# Shaping a minibinder for a bacterial phosphoribosyl-AMP cyclohydrolase

The target, phosphoribosyl-AMP cyclohydrolase: MPVELNFDKGDGLLPAIIQDAKTGKVLMLGFMNKEALEQTLQTGKVHFYSRTRKKLWMKGETSGHVLEVLDIYIDCDADTLLIKVNPKGPVCHEGYLSCFYRTLRKDGELTIVEEKLFQPEEVYGKGA

The starting minibinder, 70 residues long: GLEEEDREFERFMRELERELEARLAAAGVSPDRARRFILTVLDRTRDAWYQRDGITIDELREWVRNLLRN

Predicted structure:
């Protein structure tokens, strides 16, 4: 584990920005404790830490929609990670490619600007 | 406590899996398509459980219902 990473600033956690290496799209933000980063490096697949559940978890473990790590960048203060990945499916648990699927307009309104990639009718056909 | 919450979550996940299996079988969905769909839903549900601070099992259940509707 690099000595320079400042886990202490975030109470043992580093924010990790997840970016699609191919398109440059930012996909999500998650948090890693030391163990999550160690598992991410060891397996090549992104792991996060849930503070509320006090559990390590691998993104996409059940579906196979894992985030394969290609590069890890550290910001200038060593307190934030940028991880370039090859995503194996939609990243957002709401079904979008990216968790940043809404824009906040100047009037305070939220506008959805992405298409869902997970649809029930892709499995059932029409009728859902 | 956290251990009780984990047991409730895993019970919920097993119940959800069985419910989806029954629904998809009744709808005539092929076993392969049904399995892929179920695994995706379970994975999204697990993501929501770990990512959404403080989400309760009741809230998670409603979240899944909304996911399946859209």
């Amino acid at each position: 584990m690099p000595v320079e990473l400042n886990f202490d600033k975030g109470d043992g956690l580093l924010p990790a920005i997840i970016q699609d290496a191919k398109t440059g799209k930012v996909l999500m933000l998650g948090f890693m404790n030391k163990e999550a980063l160690e598992q991410t490096l060891q397996t090549g697949k992104v792991h996060f830490y849930s503070r509320t559940r006090k559990k390590l978890w691998m993104k996409g473990e059940t579906s196979g929609h894992v985030l394969e790590v290609l590069d890890i960048y550290i910001d200038c203060d060593a307190d934030t990670l940028l991880i370039k990945v090859n995503p194996k499916g939609p990243v957002c648990h709401e079904g979008y490619l990216s968790c940043f699927y809404r824009t906040l307009r100047k009037d305070g309104e939220l506008t959805i600007v992405e298409e869902k990639l997970f649809q029930p009718e892709e499995v059932y056909g029409k009728g859902a | 406590g956290l251990e009780e919450e984990d047991r409730e979550f895993e019970r919920f996940m097993r119940e959800l899996e069985r419910e989806l299996e029954a629904r998809l079988a009744a709808a005539g969905v092929s076993p392969d398509r049904a399995r892929r769909f179920i695994l995706t839903v379970l994975d999204r549900t697990r993501d929501a459980w770990y990512q959404r601070d403080g989400i309760t099992i009741d809230e998670l259940r409603e979240w899944v219902r909304n996911l399946l509707r859209n």

The binder has three helices, and the second makes most of the contacts. The site spans the target's Ser50 to Trp57 stretch, a loop around Thr62, another around His93, and a largely hydrophobic patch from Phe118 to Tyr124.

All structures and outcomes here are computed predictions, not laboratory measurements. Each mutant is made from, and compared with, the template: the best design so far. Mutations are always in the binder.

## The edges of the site

Binder Leu68, in helix 3, only grazes target Pro120. What does Leu68Trp do?

Result: The mutant ranks about level and is not kept. Tryptophan reaches target Tyr124, but this peripheral contact seems to add little.

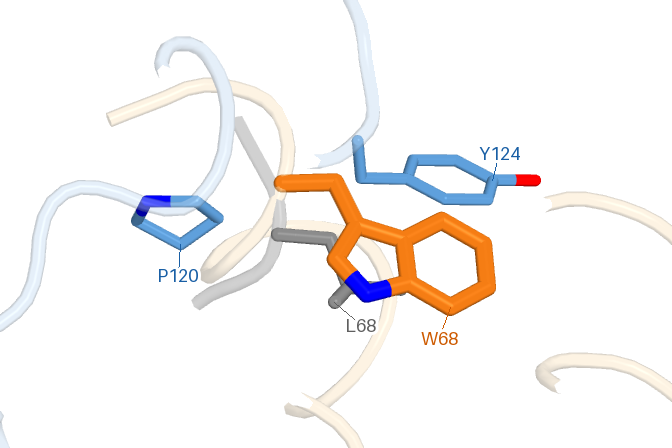
Leu68Trp near target Pro120 and Tyr124, with the old side chain gray, the new one orange and target residues blue. In every panel, a dashed line is a polar contact in that particular model; the discussion ignores those that don't recur across predictions.

Binder Ile55, in a loop, hydrogen-bonds to target Arg53 through its backbone. How does Ile55Leu fare?

Result: Predicted binding is essentially unchanged, so Ile55 stays. The bond persists, as expected for one that needs no particular side chain.

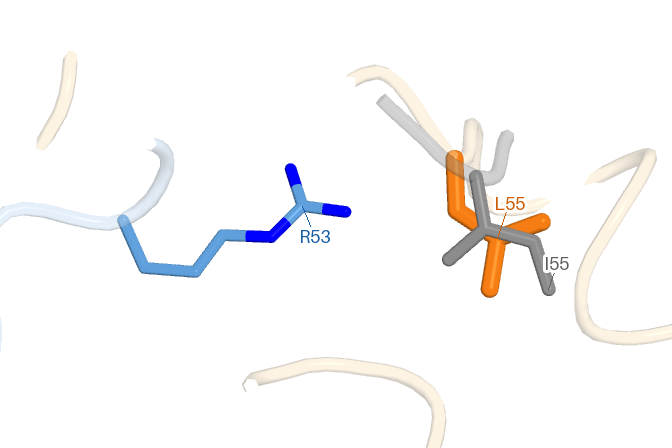
Ile55Leu beside target Arg53.

## Along the second helix

Binder Asp43 lies against target Gly60, Thr62 and Ser63, hydrogen-bonding to the last two. What happens with Asp43Pro?

Result: It is predicted to destabilize the complex and is dropped. No reliable binding arrangement emerges. Proline cannot make aspartate's side-chain hydrogen bonds and probably distorts the helix too.

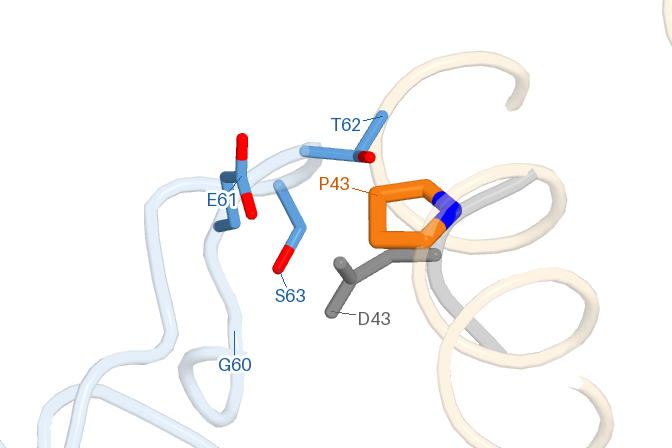
Asp43Pro, laid onto the template's pose, with target Gly60, Thr62 and Ser63.

Binder Arg44 rests on target His93. Binder Tyr50 touches target Ser50, Arg53, Lys55 and Trp57, with a backbone hydrogen bond to Ser50. What do Arg44Ile and Tyr50Val do together?

Result: The ranking barely moves, and the template stands. Isoleucine keeps His93 and adds target Phe118, while valine retains only Trp57 and the backbone bond. A gain may be cancelling a loss.

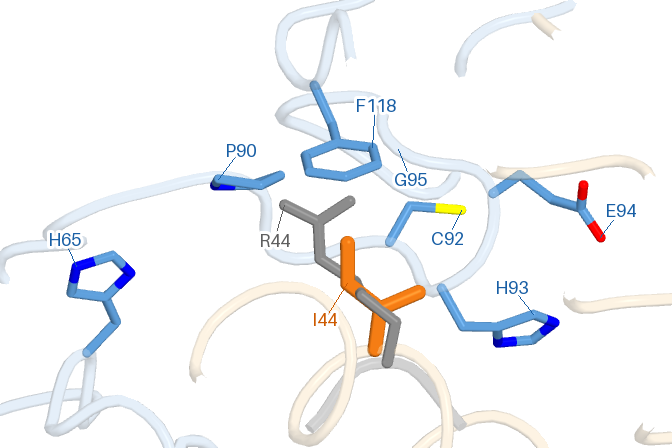
Arg44Ile among target Pro90, His93 and Phe118.

Binder Asp47 forms a salt bridge with target Lys59 and touches His93, while binder Asp53 hydrogen-bonds to target Thr52. What if Asp47Ser and Asp53Gln are combined with Tyr50Asp, at that well-packed tyrosine?

Result: This mutant is predicted to bind more weakly and is set aside. Its placement is uncertain. Losing the salt bridge or the aromatic ring could be responsible, but the three effects cannot be separated.

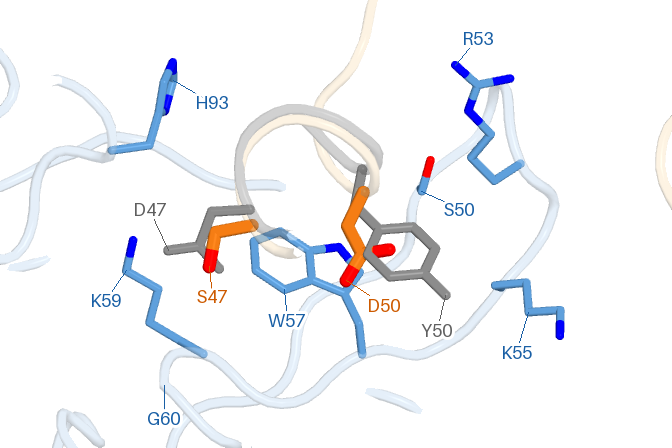
Tyr50Asp and Asp47Ser, laid onto the template's pose, near target Arg53, Trp57, Lys59 and His93.

Binder Leu39 just brushes target Thr62 and Ser63. What does Leu39Asp change?

Result: The modelled interaction gets stronger, making this the new template. Aspartate settles against both residues, and binder Asp43 gains a hydrogen bond to Thr62. A small polar side chain likely suits these hydroxyl groups better than leucine does.

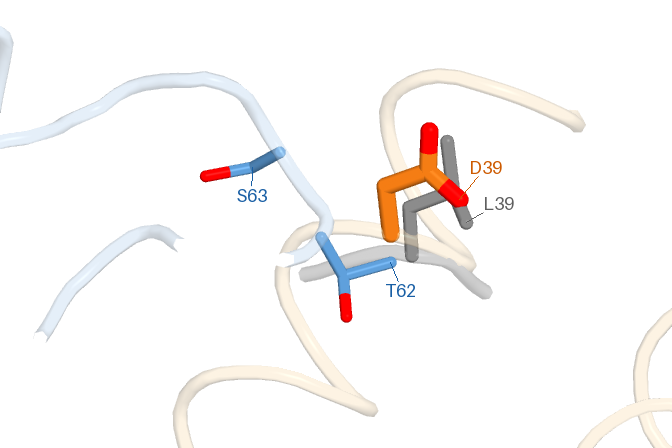
Leu39Asp beside target Thr62 and Ser63.

## Around Arg53 and His93

Binder Trp63, in helix 3, contacts target His93 and hydrogen-bonds to Glu94. How does Trp63Asn fare alongside Tyr50Trp, which replaces the ring lying against target Arg53 and Trp57?

Result: The pair ranks far lower and is discarded, with no dependable pose to inspect. Tryptophan may be too bulky at 50, or asparagine may cover too little surface at 63.

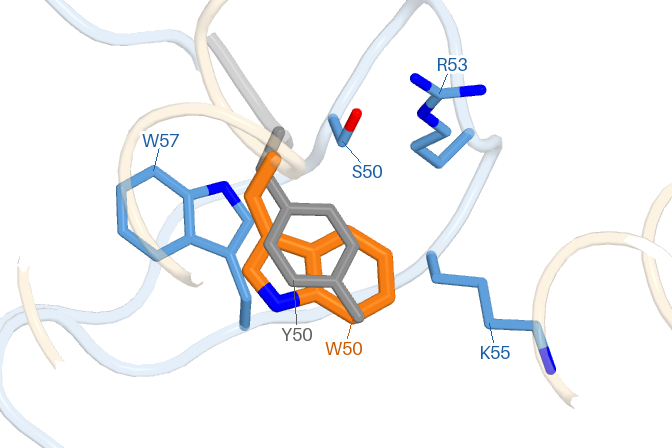
Tyr50Trp with target Ser50, Arg53, Lys55 and Trp57.

In helix 1, binder Leu2 touches target Lys54, and binder Asp6 forms a salt bridge with target Lys55. What comes of Leu2Val and Asp6Asn, together with Trp63His at the contact with target His93 and Glu94?

Result: The mutant is predicted to bind more tightly, and all three mutations enter the template. Valine touches both Arg53 and Lys54, asparagine trades the salt bridge for a hydrogen bond to Arg53's backbone, and histidine bonds to His93's backbone. These bonds may help, though neighboring contacts also shift and no single mutation can be credited.

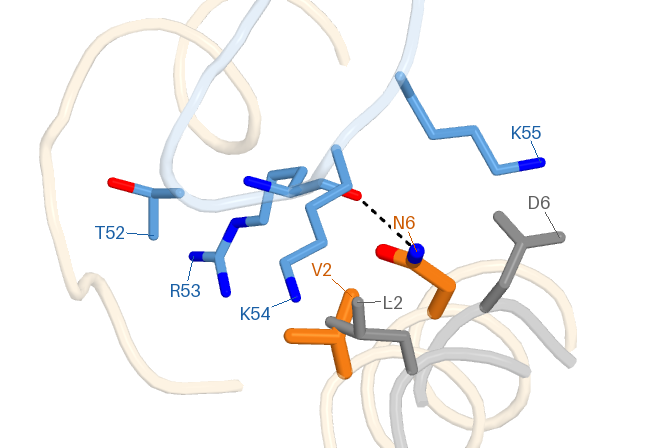
Leu2Val and Asp6Asn near target Arg53, Lys54 and Lys55.

## The Phe118 patch and the Thr62 loop

Binder Phe37 sits on target Phe118 and Pro120. Binder Trp49 leans on target Arg53 and bonds to it through the backbone, while binder Ala27 has no lasting contact. What follows from Ala27Phe, Phe37Leu and Trp49Gln?

Result: Predicted binding is far worse, and none is kept. The binder has no well-defined position. Removing two aromatic contacts is a plausible cause, though added bulk at 27 could also interfere.

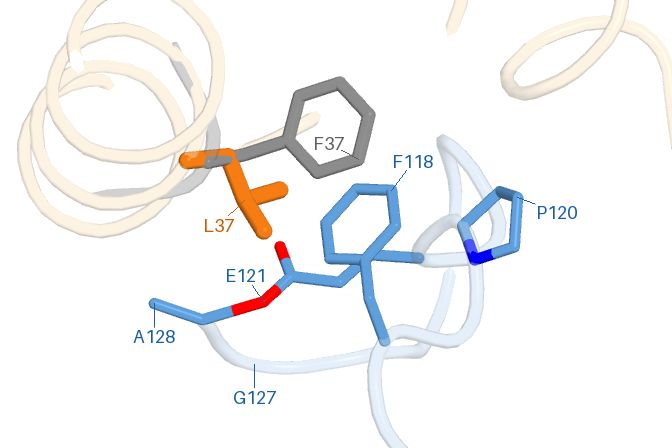
Phe37Leu, laid onto the template's pose, near target Phe118 and Pro120.

Binder Asp39 lies against target Thr62 and Ser63. Does Asp39Asn, which removes its charge, make a difference?

Result: It ranks about the same, so Asp39 remains. Asparagine keeps both contacts, suggesting that size and polarity matter here more than charge.

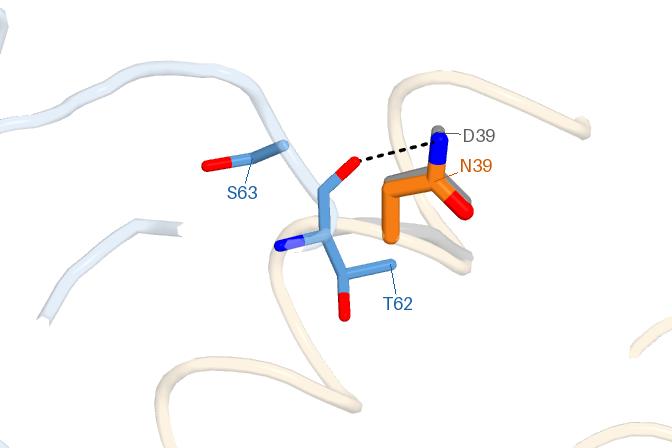
Asp39Asn beside target Thr62 and Ser63.

Binder Arg46 hydrogen-bonds to target Thr62, and the binder's terminal Asn70 skims target Pro120 and Glu121. What do Arg46Phe and Asn70His do?

Result: The modelled interaction holds roughly steady, and the template is unchanged. Phenylalanine spreads over target Trp57, Met58, Glu61 and Thr62, while histidine stays marginal. The new packing may merely offset the lost hydrogen bond and nearby contacts.

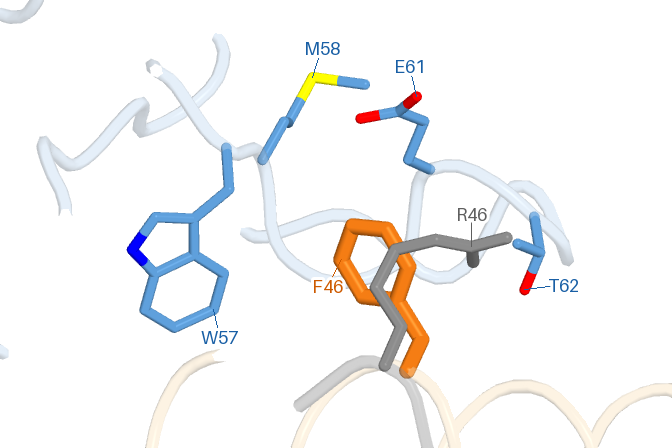
Arg46Phe among target Trp57, Met58, Glu61 and Thr62.

Binder Thr40 rests on target Phe118, which binder Val41 touches only lightly. What about Thr40Asn with Val41Tyr?

Result: The pair is predicted to destabilize the complex and is left behind. Asparagine bonds to target His65 instead, and tyrosine finds no stable partner. Both lose Phe118, which perhaps favors compact neighbors with some nonpolar surface.

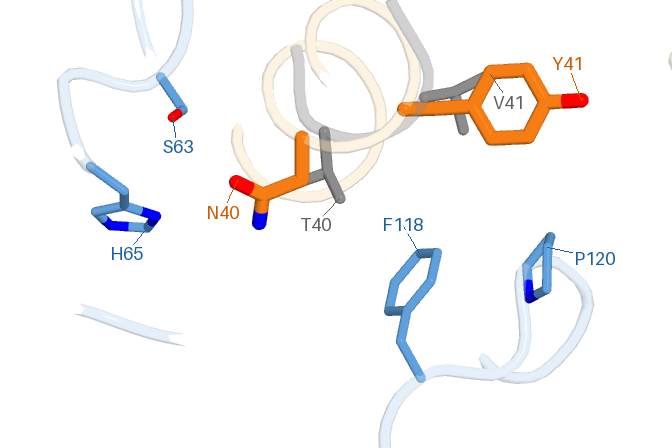
Thr40Asn and Val41Tyr near target His65 and Phe118.

## From Trp57 across to Tyr124

Binder Tyr50 still contacts target Ser50, Arg53, Lys55 and Trp57. What does Tyr50Ala do by itself?

Result: The mutant ranks lower, so tyrosine stays. Alanine touches Trp57 and makes a backbone bond to Ser50, but loses Arg53 and Lys55. The ring probably earns its place by covering their long side chains, a loss that isoleucine at 44 may have masked in the valine mutant.

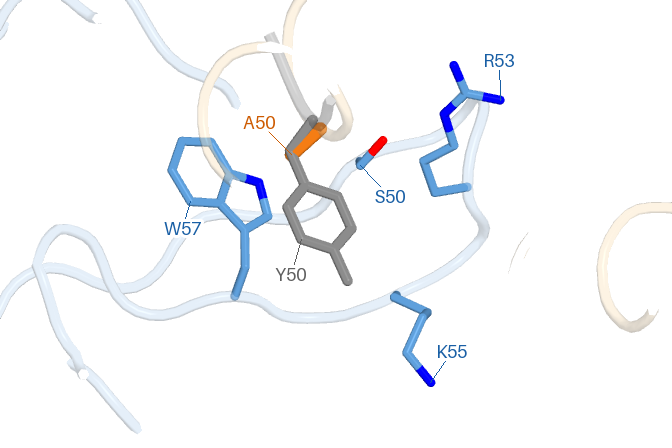
Tyr50Ala with target Ser50, Arg53, Lys55 and Trp57.

Binder Arg52, in a loop, touches target His93. How does Arg52Lys compare?

Result: Predicted binding is no better or worse, and Arg52 is retained. Lysine keeps His93 and adds a salt bridge to target Glu94, whose benefit may be small if water competes for it.

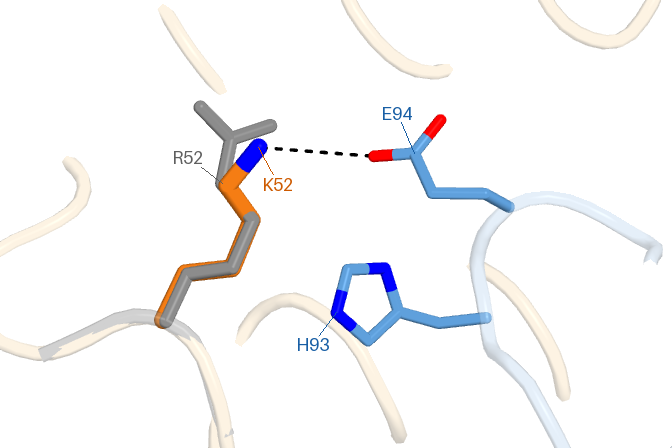
Arg52Lys near target His93 and Glu94.

Neither binder Arg23, in helix 1, nor Asn66, in helix 3, has a consistent target contact. What happens with Arg23Glu and Asn66Arg?

Result: The pair is predicted to stabilize the complex and joins the template. Glutamate hydrogen-bonds to target Tyr124, while arginine grazes target Glu94 and Lys116. The hydrogen bond is an appealing explanation, but neither mutation is tested alone.

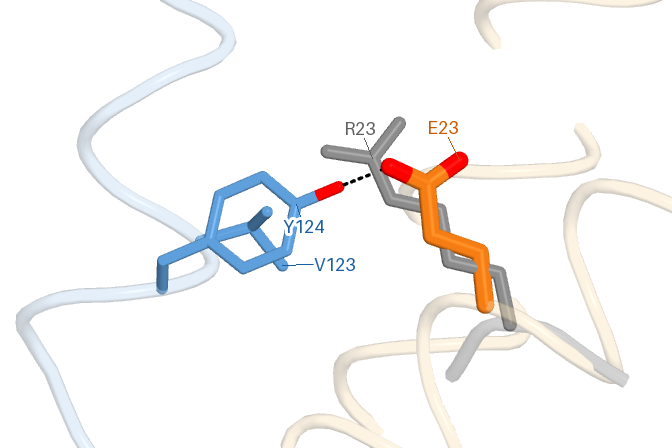
Arg23Glu near target Val123 and Tyr124.

Binder Arg44 rests against target His93. What does Arg44Leu do?

Result: It is predicted to bind better and is carried forward. Leucine nestles among target Pro90, His93 and Phe118. These rings likely favor a hydrophobic side chain over a charged one, consistent with isoleucine also reaching Phe118.

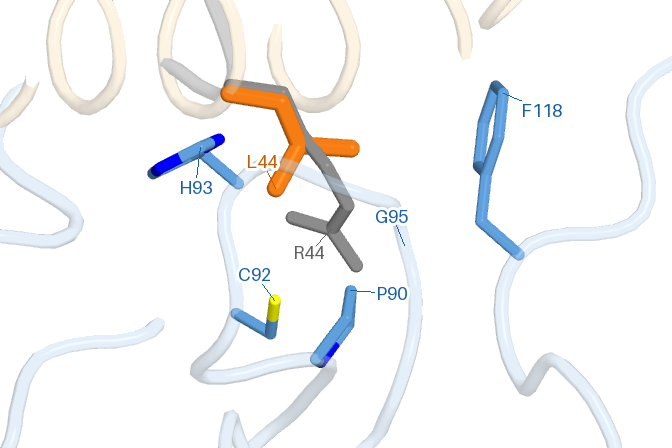
Arg44Leu among target Pro90, His93 and Phe118.

## The complete interface

The best design carries Leu2Val, Asp6Asn, Arg23Glu, Leu39Asp, Arg44Leu, Trp63His and Asn66Arg. It ranks far higher than the start, with a confidently modelled interface in which binder Arg66 now forms a salt bridge with target Glu94.

Its sequence: GVEEENREFERFMRELERELEAELAAAGVSPDRARRFIDTVLDLTRDAWYQRDGITIDELREHVRRLLRN

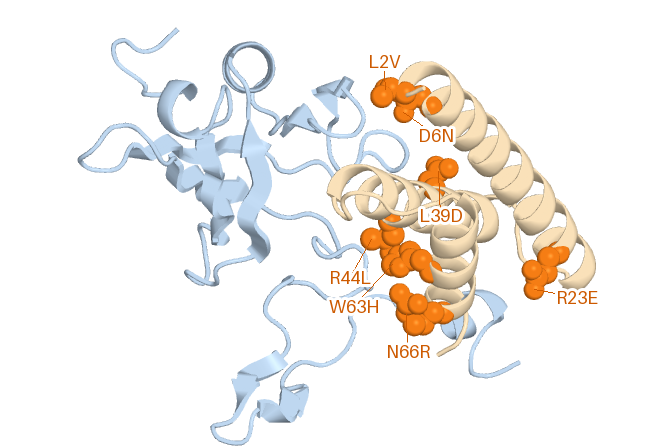
The final complex, with the target pale blue, the binder pale orange and side chains that differ from the start as orange spheres.

## What this target wants

The predictions favor a second helix that matches two kinds of surface. Facing the target's Thr62 loop, they favor small polar side chains: aspartate or asparagine at binder position 39, and aspartate at 43. Facing target Pro90, His93 and Phe118, they favor leucine at 44. Tyrosine at 50 covers the target's Arg53 to Trp57 stretch.

Evidence from combined mutations is less direct. It supports keeping binder Phe37, Thr40 and Val41 on the hydrophobic patch, Asp47 beside target Lys59, and Trp49 on target Arg53. It also favors hydrogen-bonding side chains at 6, 23 and 63, reaching target Arg53, Tyr124 and His93 respectively.

The predictions argue against proline at 43, alanine at 50, and stripping several aromatic contacts at once. An extra contact is not enough in itself: tryptophan at 68 and lysine at 52 each add one without improving predicted binding.